The binder covers the exposed edge of a β-sheet on the target, the helix lying alongside it, and part of the sheet's outer face. The target is 3-aminobutyryl-CoA ammonia lyase from Candidatus Fermentithermobacillaceae, possibly just one domain of it. Nothing here has been assayed: the structures and all effects on binding are computed predictions.

Target sequence: MDVTYGGGIVAGGTVVKWFGDLATELCIRYDGDEGLLAAYDLMEFKQPVHAGDYLEFTGRITGVGNRSRRIEMECHKVIVPDPDRGPTAAKVLPEPVLVARASGTVVAPKPKA

Starting binder sequence: NRLQLVTLYKVVPDKKNGGFKLVRLVDQVFDEDDPLFEEKVREFMETARSKVESGEIKVIDEN

Backbone model:
Amino acid sequence: MDVTYGGGIVAGGTVVKWFGDLATELCIRYDGDEGLLAAYDLMEFKQPVHAGDYLEFTGRITGVGNRSRRIEMECHKVIVPDPDRGPTAAKVLPEPVLVARASGTVVAPKPKA
Amino acid sequence: NRLQLVTLYKVVPDKKNGGFKLVRLVDQVFDEDDPLFEEKVREFMETARSKVESGEIKVIDEN
């Protein structure tokens, strides 16, 4: 694995944390409850993420059970630093680049009887 | 109804804890059952990217 922390590369574990945060927010918006993230069945890192990148996260509830929510999430890189124009310059990529995706299951709160 | 949450962030150093964190720029929730769902998502994200590019949205890391 050629992932390094030198040069401003984001560790994969940090990306996993960000997906966890997204799943929680989605469950709050859907259920009014954080839920309990039970498992991922997909966690895929496709391209490196660097400091200064701009990321689009999308999260969807794709399945609803009595005590469960199925969640699918993607992360795309859409804007990158453009250091040739200056230290704060950035450019919009011609197409979003899929950098990571995840899917998993959240345990929903028990309905009242 | 199925919800989609779309968010745009910038990756910045986390000076307090080390590593990196996200600074949220915009977000929106969309209803996937809306017949205009795909058009609305596309327009939202294209507008957000354009505003970042023009400087209308500025990244301020105050935390």

The binder is a 63-residue miniprotein whose first strand extends the target's sheet through backbone hydrogen bonds, running from target G52 to I61. Its second strand reaches the target helix carrying W18, E25 and R29, while its own helix lies over target Y54, E56 and V92. Each trial edits the best design so far, which I call the reference, and is judged against it.

## Trial 1: E32K

Following E32K, predicted binding is reduced, so the starting design remains the reference. Binder E32 sits in a loop and forms a salt bridge with target R60. Lysine replaces that pairing with two neighbouring positive charges, a plausible cause of the loss. New contacts from binder R2 to target T62 and binder Q4 to target T58 evidently do not compensate.

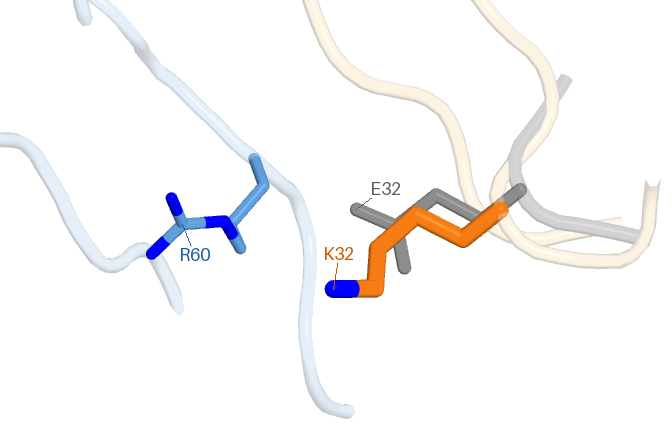
E32K beside target R60, with the old side chain in gray, the new one in orange and target residues in blue. Here and below, any dashes link polar atoms that lie close in one sampled model; the discussion ignores those that don't recur across predictions.

## Trial 2: T7I

The likely effect of T7I is stronger predicted binding, and this design becomes the reference. Position 7, in the binder's first strand, makes the same backbone hydrogen bond to target F57 before and after, so its contacts do not explain the gain. My inference is that isoleucine keeps threonine's strand-friendly β-branching while offering a more hydrophobic surface near target L22 and F57.

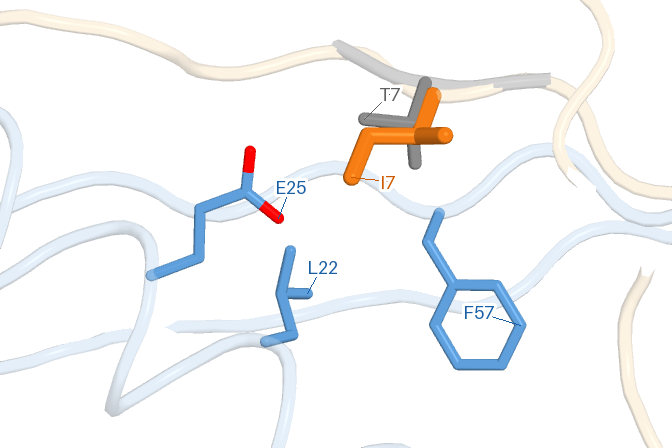
T7I with target L22, E25 and F57.

## Trial 3: Y9F, K10M and M45I

I'd call Y9F, K10M and M45I together a predicted loser, and the reference stands. All three keep their partners: binder position 9 with target L55 and F57, position 10 with G52 and Y54, and position 45 with E56. Farther along the binder helix, however, V52 loses target I79 and E53 loses target V92. A β-branched isoleucine could be unsettling that helix, but no single edit can be blamed.

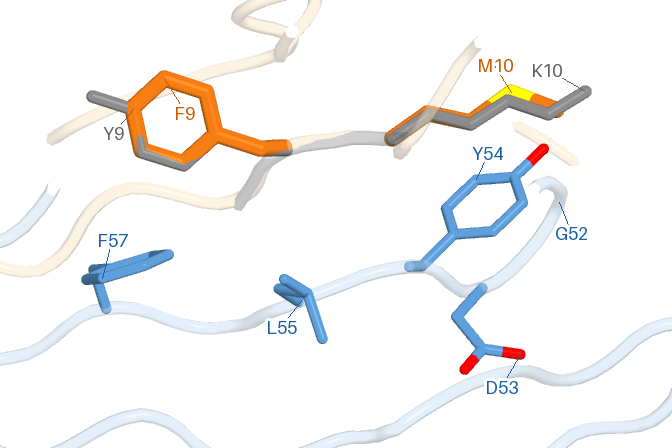
Y9F and K10M with target G52, D53, Y54, L55 and F57.

## Trial 4: R2D, L5I and L8I

With R2D, L5I and L8I, modelled binding is greatly reduced, and all are discarded. Binder position 2 only grazes the target either way. In the first strand, I5 keeps the backbone bond to target G59 but loses leucine's contact with target L22, while I8 rests against target E56, which L8 merely brushed. These modest shifts hardly account for so large a drop.

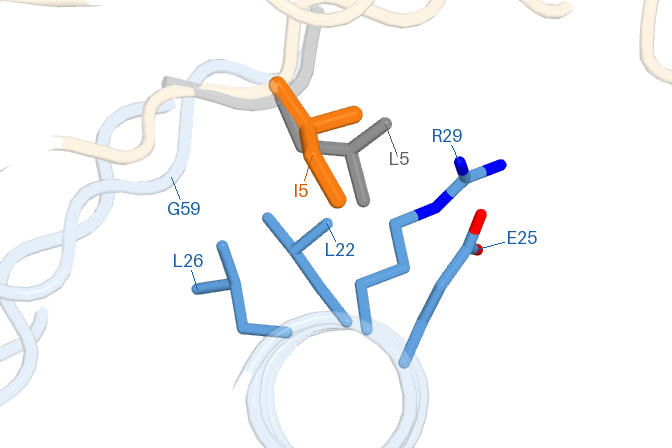
L5I with target L22, E25, L26, R29 and G59.

## Trial 5: K10N and E32A

K10N with E32A is expected to make binding neither stronger nor weaker, leaving the reference in place. Binder N10 stays against target Y54, and its amide hydrogen-bonds to the backbone of target G52 and D53. Binder A32 gives up the salt bridge to target R60. The effects may cancel, or removing that bridge may simply cost less than reversing the charge.

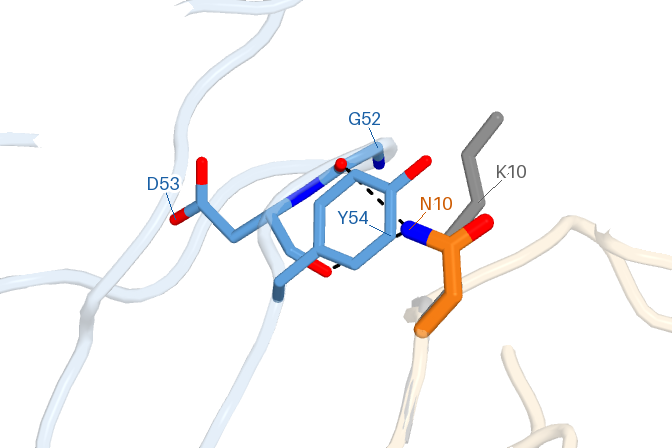
K10N with target G52, D53 and Y54.

## Trial 6: K10Q

I'd call K10Q neutral for predicted binding, and it is not kept. Like lysine, the binder's glutamine lies against target G52 and Y54, and it adds a hydrogen bond to the G52 backbone. That bond may only replace one made to water. The positive charge at position 10 appears dispensable.

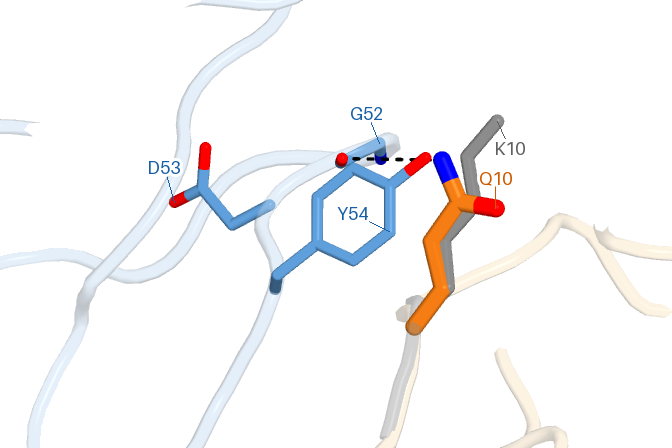
K10Q with target G52, D53 and Y54.

## Trial 7: Q4R

After Q4R, computed binding is essentially unaltered, so Q4 stays. This first-strand binder residue lies against target R60. Arginine keeps that contact and also reaches target T58, but brings like charges together. Extra packing may be offsetting the repulsion.

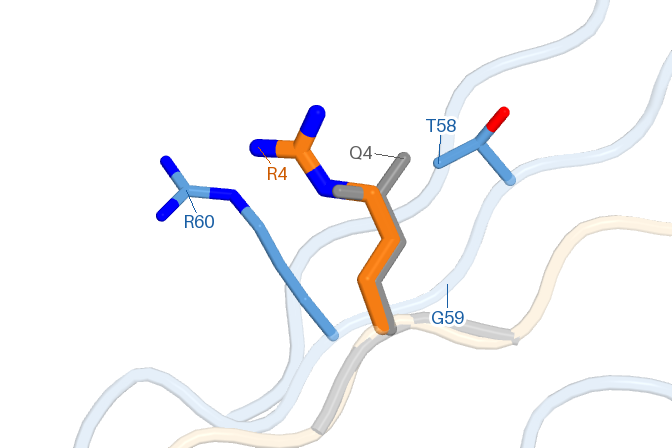
Q4R with target T58, G59 and R60.

## Trial 8: L3R

L3R should leave predicted binding about where it is, and the reference is unchanged. Binder L3 nestles against target L26 and Y30 and makes a backbone hydrogen bond to target I61. Arginine gives all this up and only skims the target's edge strand. Binder Q4 and V29 also lose their contacts with target R60 and R29, respectively. The contacts do not explain why this costs so little.

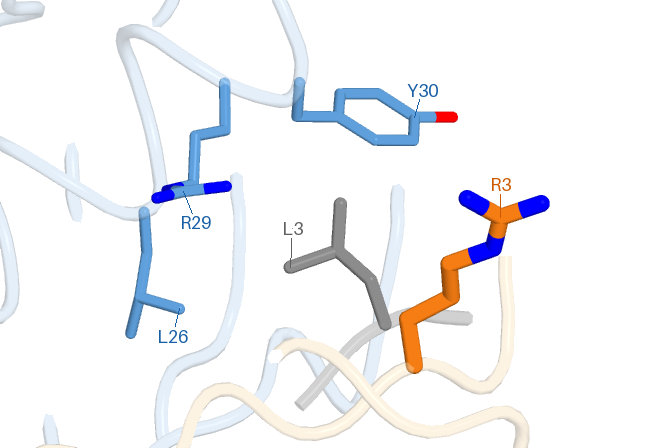
L3R with target L26, R29 and Y30.

## Trial 9: D27Q

I'd rate D27Q neutral in the prediction, and it is set aside. Binder D27, in the second strand, forms a salt bridge with target R29, whereas glutamine makes only glancing contact with target E25 and R29. The bridge seems to be worth little, as is common for ion pairs that water can reach.

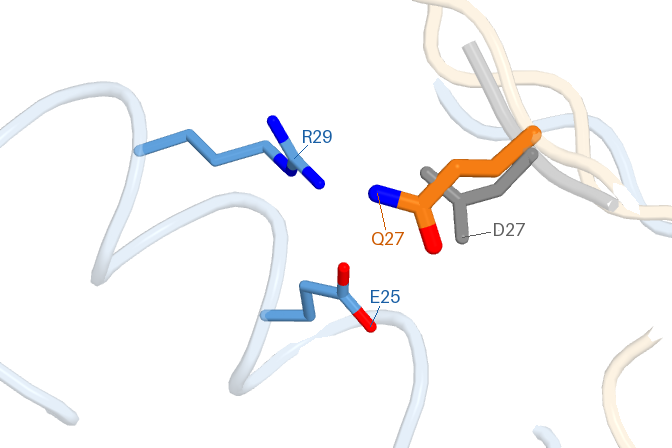
D27Q with target E25 and R29.

## Trial 10: L8Y and Y9I

Following L8Y and Y9I, predicted binding falls sharply, and the reference holds. Locally, the edits look attractive. Binder Y8 hydrogen-bonds to target E56 and meets V78, and binder I9 adds target W18 while keeping F57 and the backbone bond to L55. But binder F20 loses target W18, and binder K10 loses target G52. A bulky ring at 8 or a smaller side chain at 9 may disturb the binder's own packing, though the two cannot be separated.

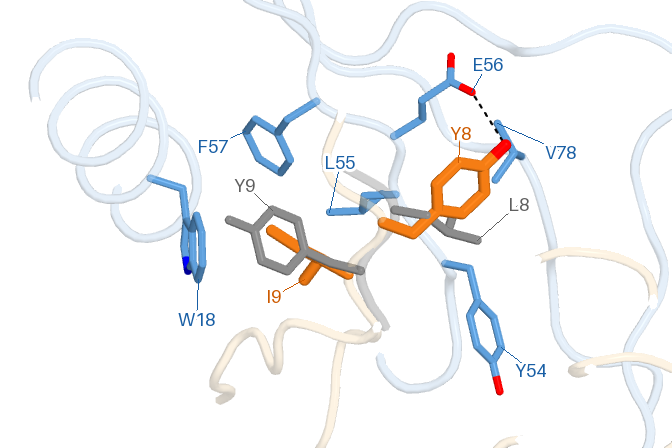
L8Y and Y9I with target W18, Y54, L55, E56, F57 and V78.

## Trial 11: L3F and Q4E

The likely effect of L3F with Q4E is tighter binding in the model, and the pair enters the reference. Binder F3 keeps target L26 and Y30 and adds R29, although the backbone bond to target I61 goes. Binder E4 touches target T58 and turns a simple contact with target R60 into a salt bridge. A broad ring suits that nonpolar helix patch and an acid suits the arginine, so either or both could be responsible.

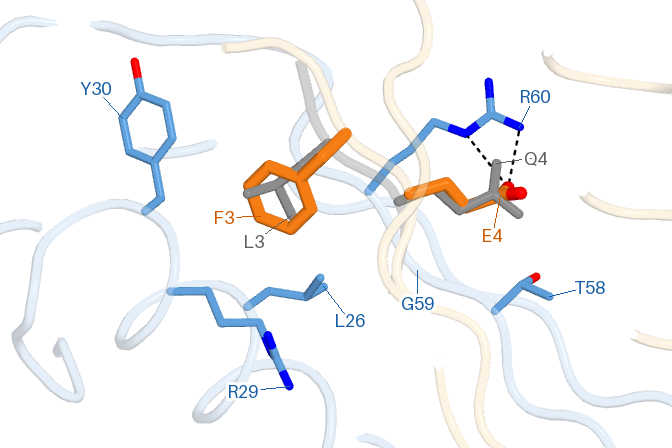
L3F and Q4E with target L26, R29, Y30, T58, G59 and R60.

## Trial 12: F20Y, K21R and M45Q

I'd call F20Y, K21R and M45Q a predicted winner, and all three are carried forward. In the binder's second strand, Y20 keeps target G8, V10 and A51 but loses W18, which position 21 only brushes with either side chain. In the binder helix, Q45 adds a hydrogen bond to target E56 that methionine did not make. Binder E53 also gains target K91 and a hydrogen bond to the V92 backbone. The helix may be better seated, but the credit belongs to the set.

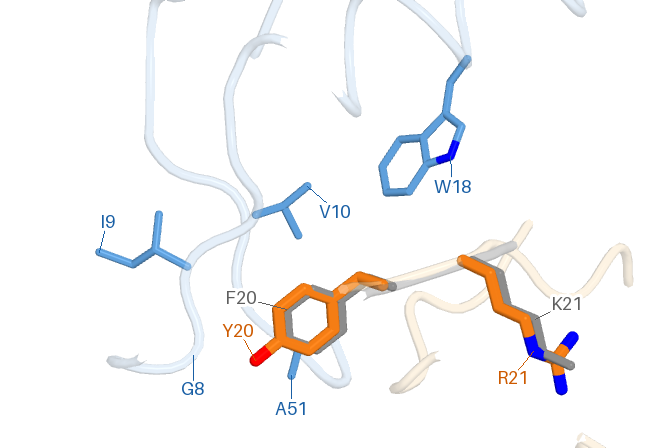
F20Y and K21R with target G8, I9, V10, W18 and A51.

## Trial 13: I7V, F37S and Q45L

With I7V, F37S and Q45L, binding is predicted to weaken, so none is kept. Binder V7 retains the backbone bond to target F57. L45 still touches target E56 but cannot hydrogen-bond to it, and binder E53 loses its recently gained contacts. Position 37, in the binder helix, has no stable contact with the target in either form, so any cost there is presumably indirect, perhaps through the binder's fold.

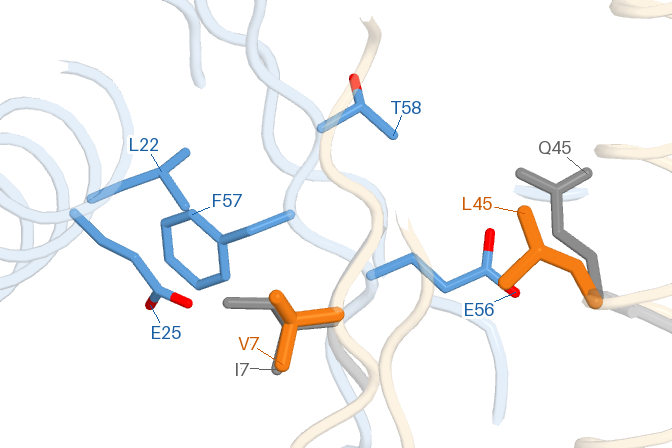
I7V and Q45L with target L22, E25, E56, F57 and T58.

## Trial 14: V11M and Y20F

V11M with Y20F is expected to leave binding much the same, and the reference stays. Binder M11 keeps target W18 and L55 and the backbone bonds to G52 and D53, while its longer side chain trades A51 and D53 for V49 and H50. Binder F20 holds target A51 but loses G8 and V10. This corner seems to accept more than one nonpolar arrangement.

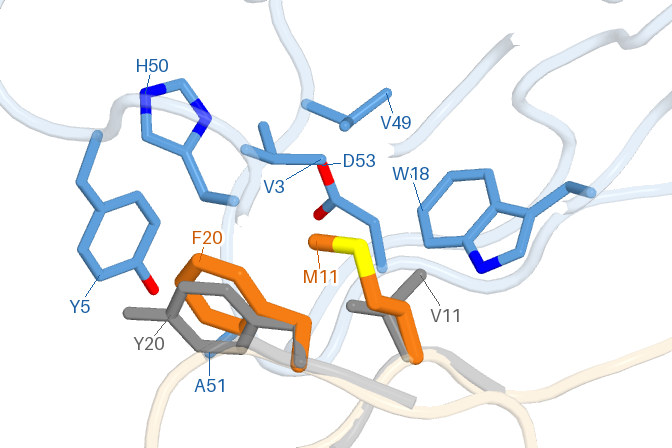
V11M and Y20F with target V3, Y5, W18, V49, H50, A51 and D53.

## Trial 15: L5M

I'd call L5M neutral for modelled binding, so leucine remains. Binder M5 keeps target E25, L26 and the backbone bond to G59, but lets go of L22 and R29. Since losing target L22 is tolerated here, that loss alone is a poor explanation for trial 4.

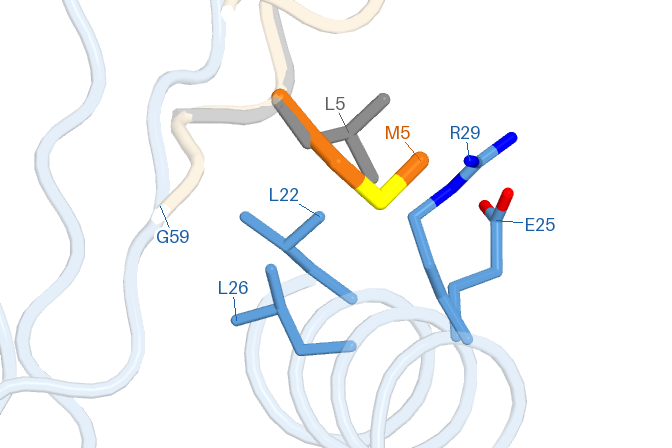
L5M with target L22, E25, L26, R29 and G59.

## Trial 16: I7V, L22Q and E53V

Following I7V, L22Q and E53V, predicted binding is about unaltered, and the reference is retained. Binder V7 again bonds to the target F57 backbone, and binder Q22 covers target W18 and F57 as leucine did. Binder V53 exchanges the hydrogen bond to target V92 for added contact with I79 and A90. Valine at 7 is therefore tolerable in this company, though the other edits could mask a cost.

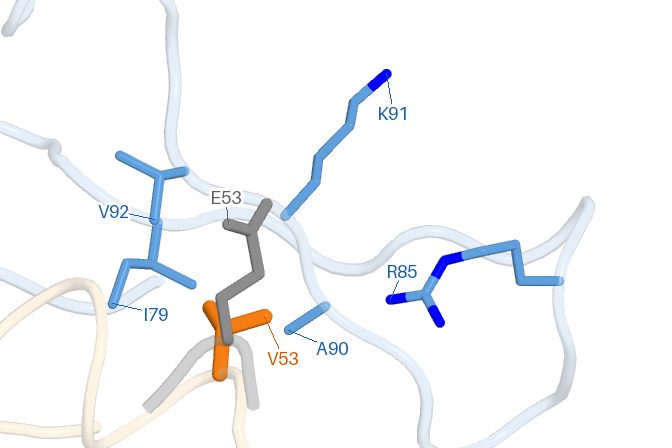
E53V with target I79, R85, A90, K91 and V92.

## Trial 17: Q45A

The likely effect of Q45A is no real change in predicted binding, and Q45 stays. Alanine loses the hydrogen bond and almost all contact with target E56, and binder E53 slips off target K91. That bond thus seems inessential, which makes it a doubtful explanation for either the gain in trial 12 or the loss in trial 13.

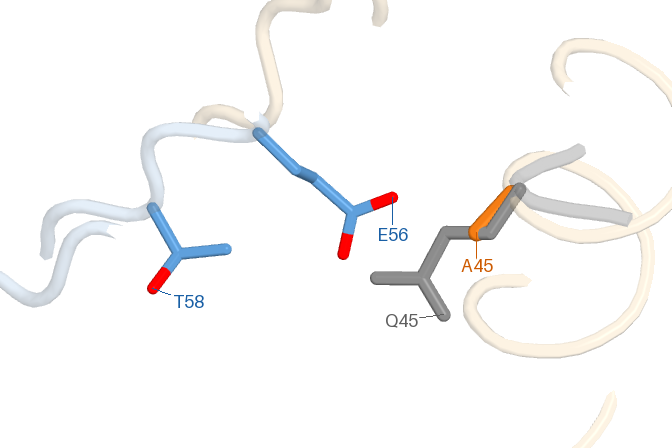
Q45A with target E56 and T58.

## Trial 18: L5A, E32R and E53L

I'd call L5A, E32R and E53L neutral in the prediction, and they are not adopted. Binder A5 loses contact with the target helix, keeping only the backbone bond to G59. Binder R32 lies against target R60 despite the shared charge. Binder L53 keeps target V92 and gains A90, but drops K91 and the hydrogen bond. The contacts do not readily explain this tolerance, and it cautions against treating the E32K result as a general rule about charge.

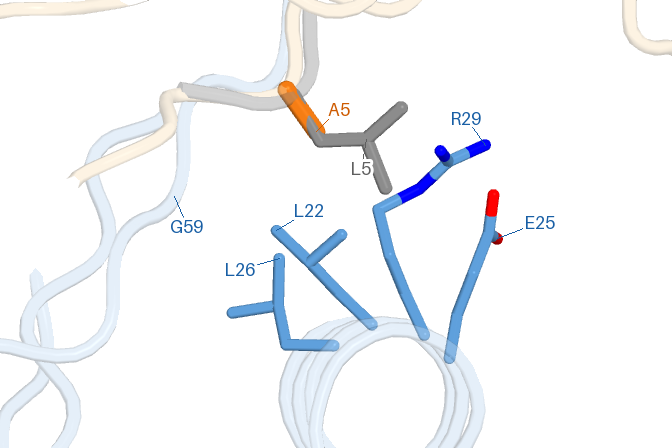
L5A with target L22, E25, L26, R29 and G59.

## The final design

The best design overall is the one from trial 12, carrying L3F, Q4E, T7I, F20Y, K21R and M45Q. It is predicted to bind far better than the start, and its interface is modelled with confidence.

Final binder sequence: NRFELVILYKVVPDKKNGGYRLVRLVDQVFDEDDPLFEEKVREFQETARSKVESGEIKVIDEN

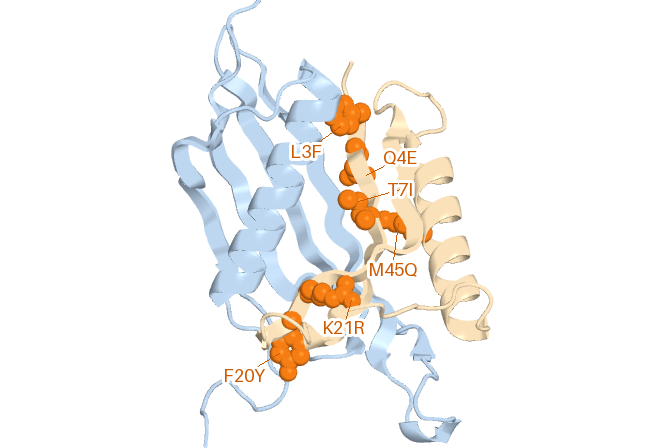
The whole final complex, with the target pale blue, the binder pale orange and side chains that differ from the start as orange spheres.

## What the target wants

The predictions favor a binder strand paired with the target's sheet edge, with binder positions 5, 7, 9 and 11 hydrogen-bonding to the backbone of target G59, F57, L55 and G52/D53. Isoleucine at 7 is the only edit predicted to help on its own. Phenylalanine at 3, against target L26, R29 and Y30, is favored together with glutamate at 4, facing target R60.

Around target W18, A51 and F57, the favored design places Y9, V11, Y20 and L22, a largely nonpolar cover with some room for substitution. Its helix sets R49 against target E56 in a salt bridge and V52 against target Y54 and I79, though neither position was varied. Binder positions 5, 10, 27, 45 and 53 tolerate alternatives, and an added hydrogen bond is no guarantee of a predicted gain.

The predictions argue against lysine at binder position 32 and against the combinations Y9F/K10M/M45I and I7V/F37S/Q45L. The largest predicted losses come from R2D/L5I/L8I and L8Y/Y9I. Both replace binder L8, so although it is never tested alone, I would keep that leucine.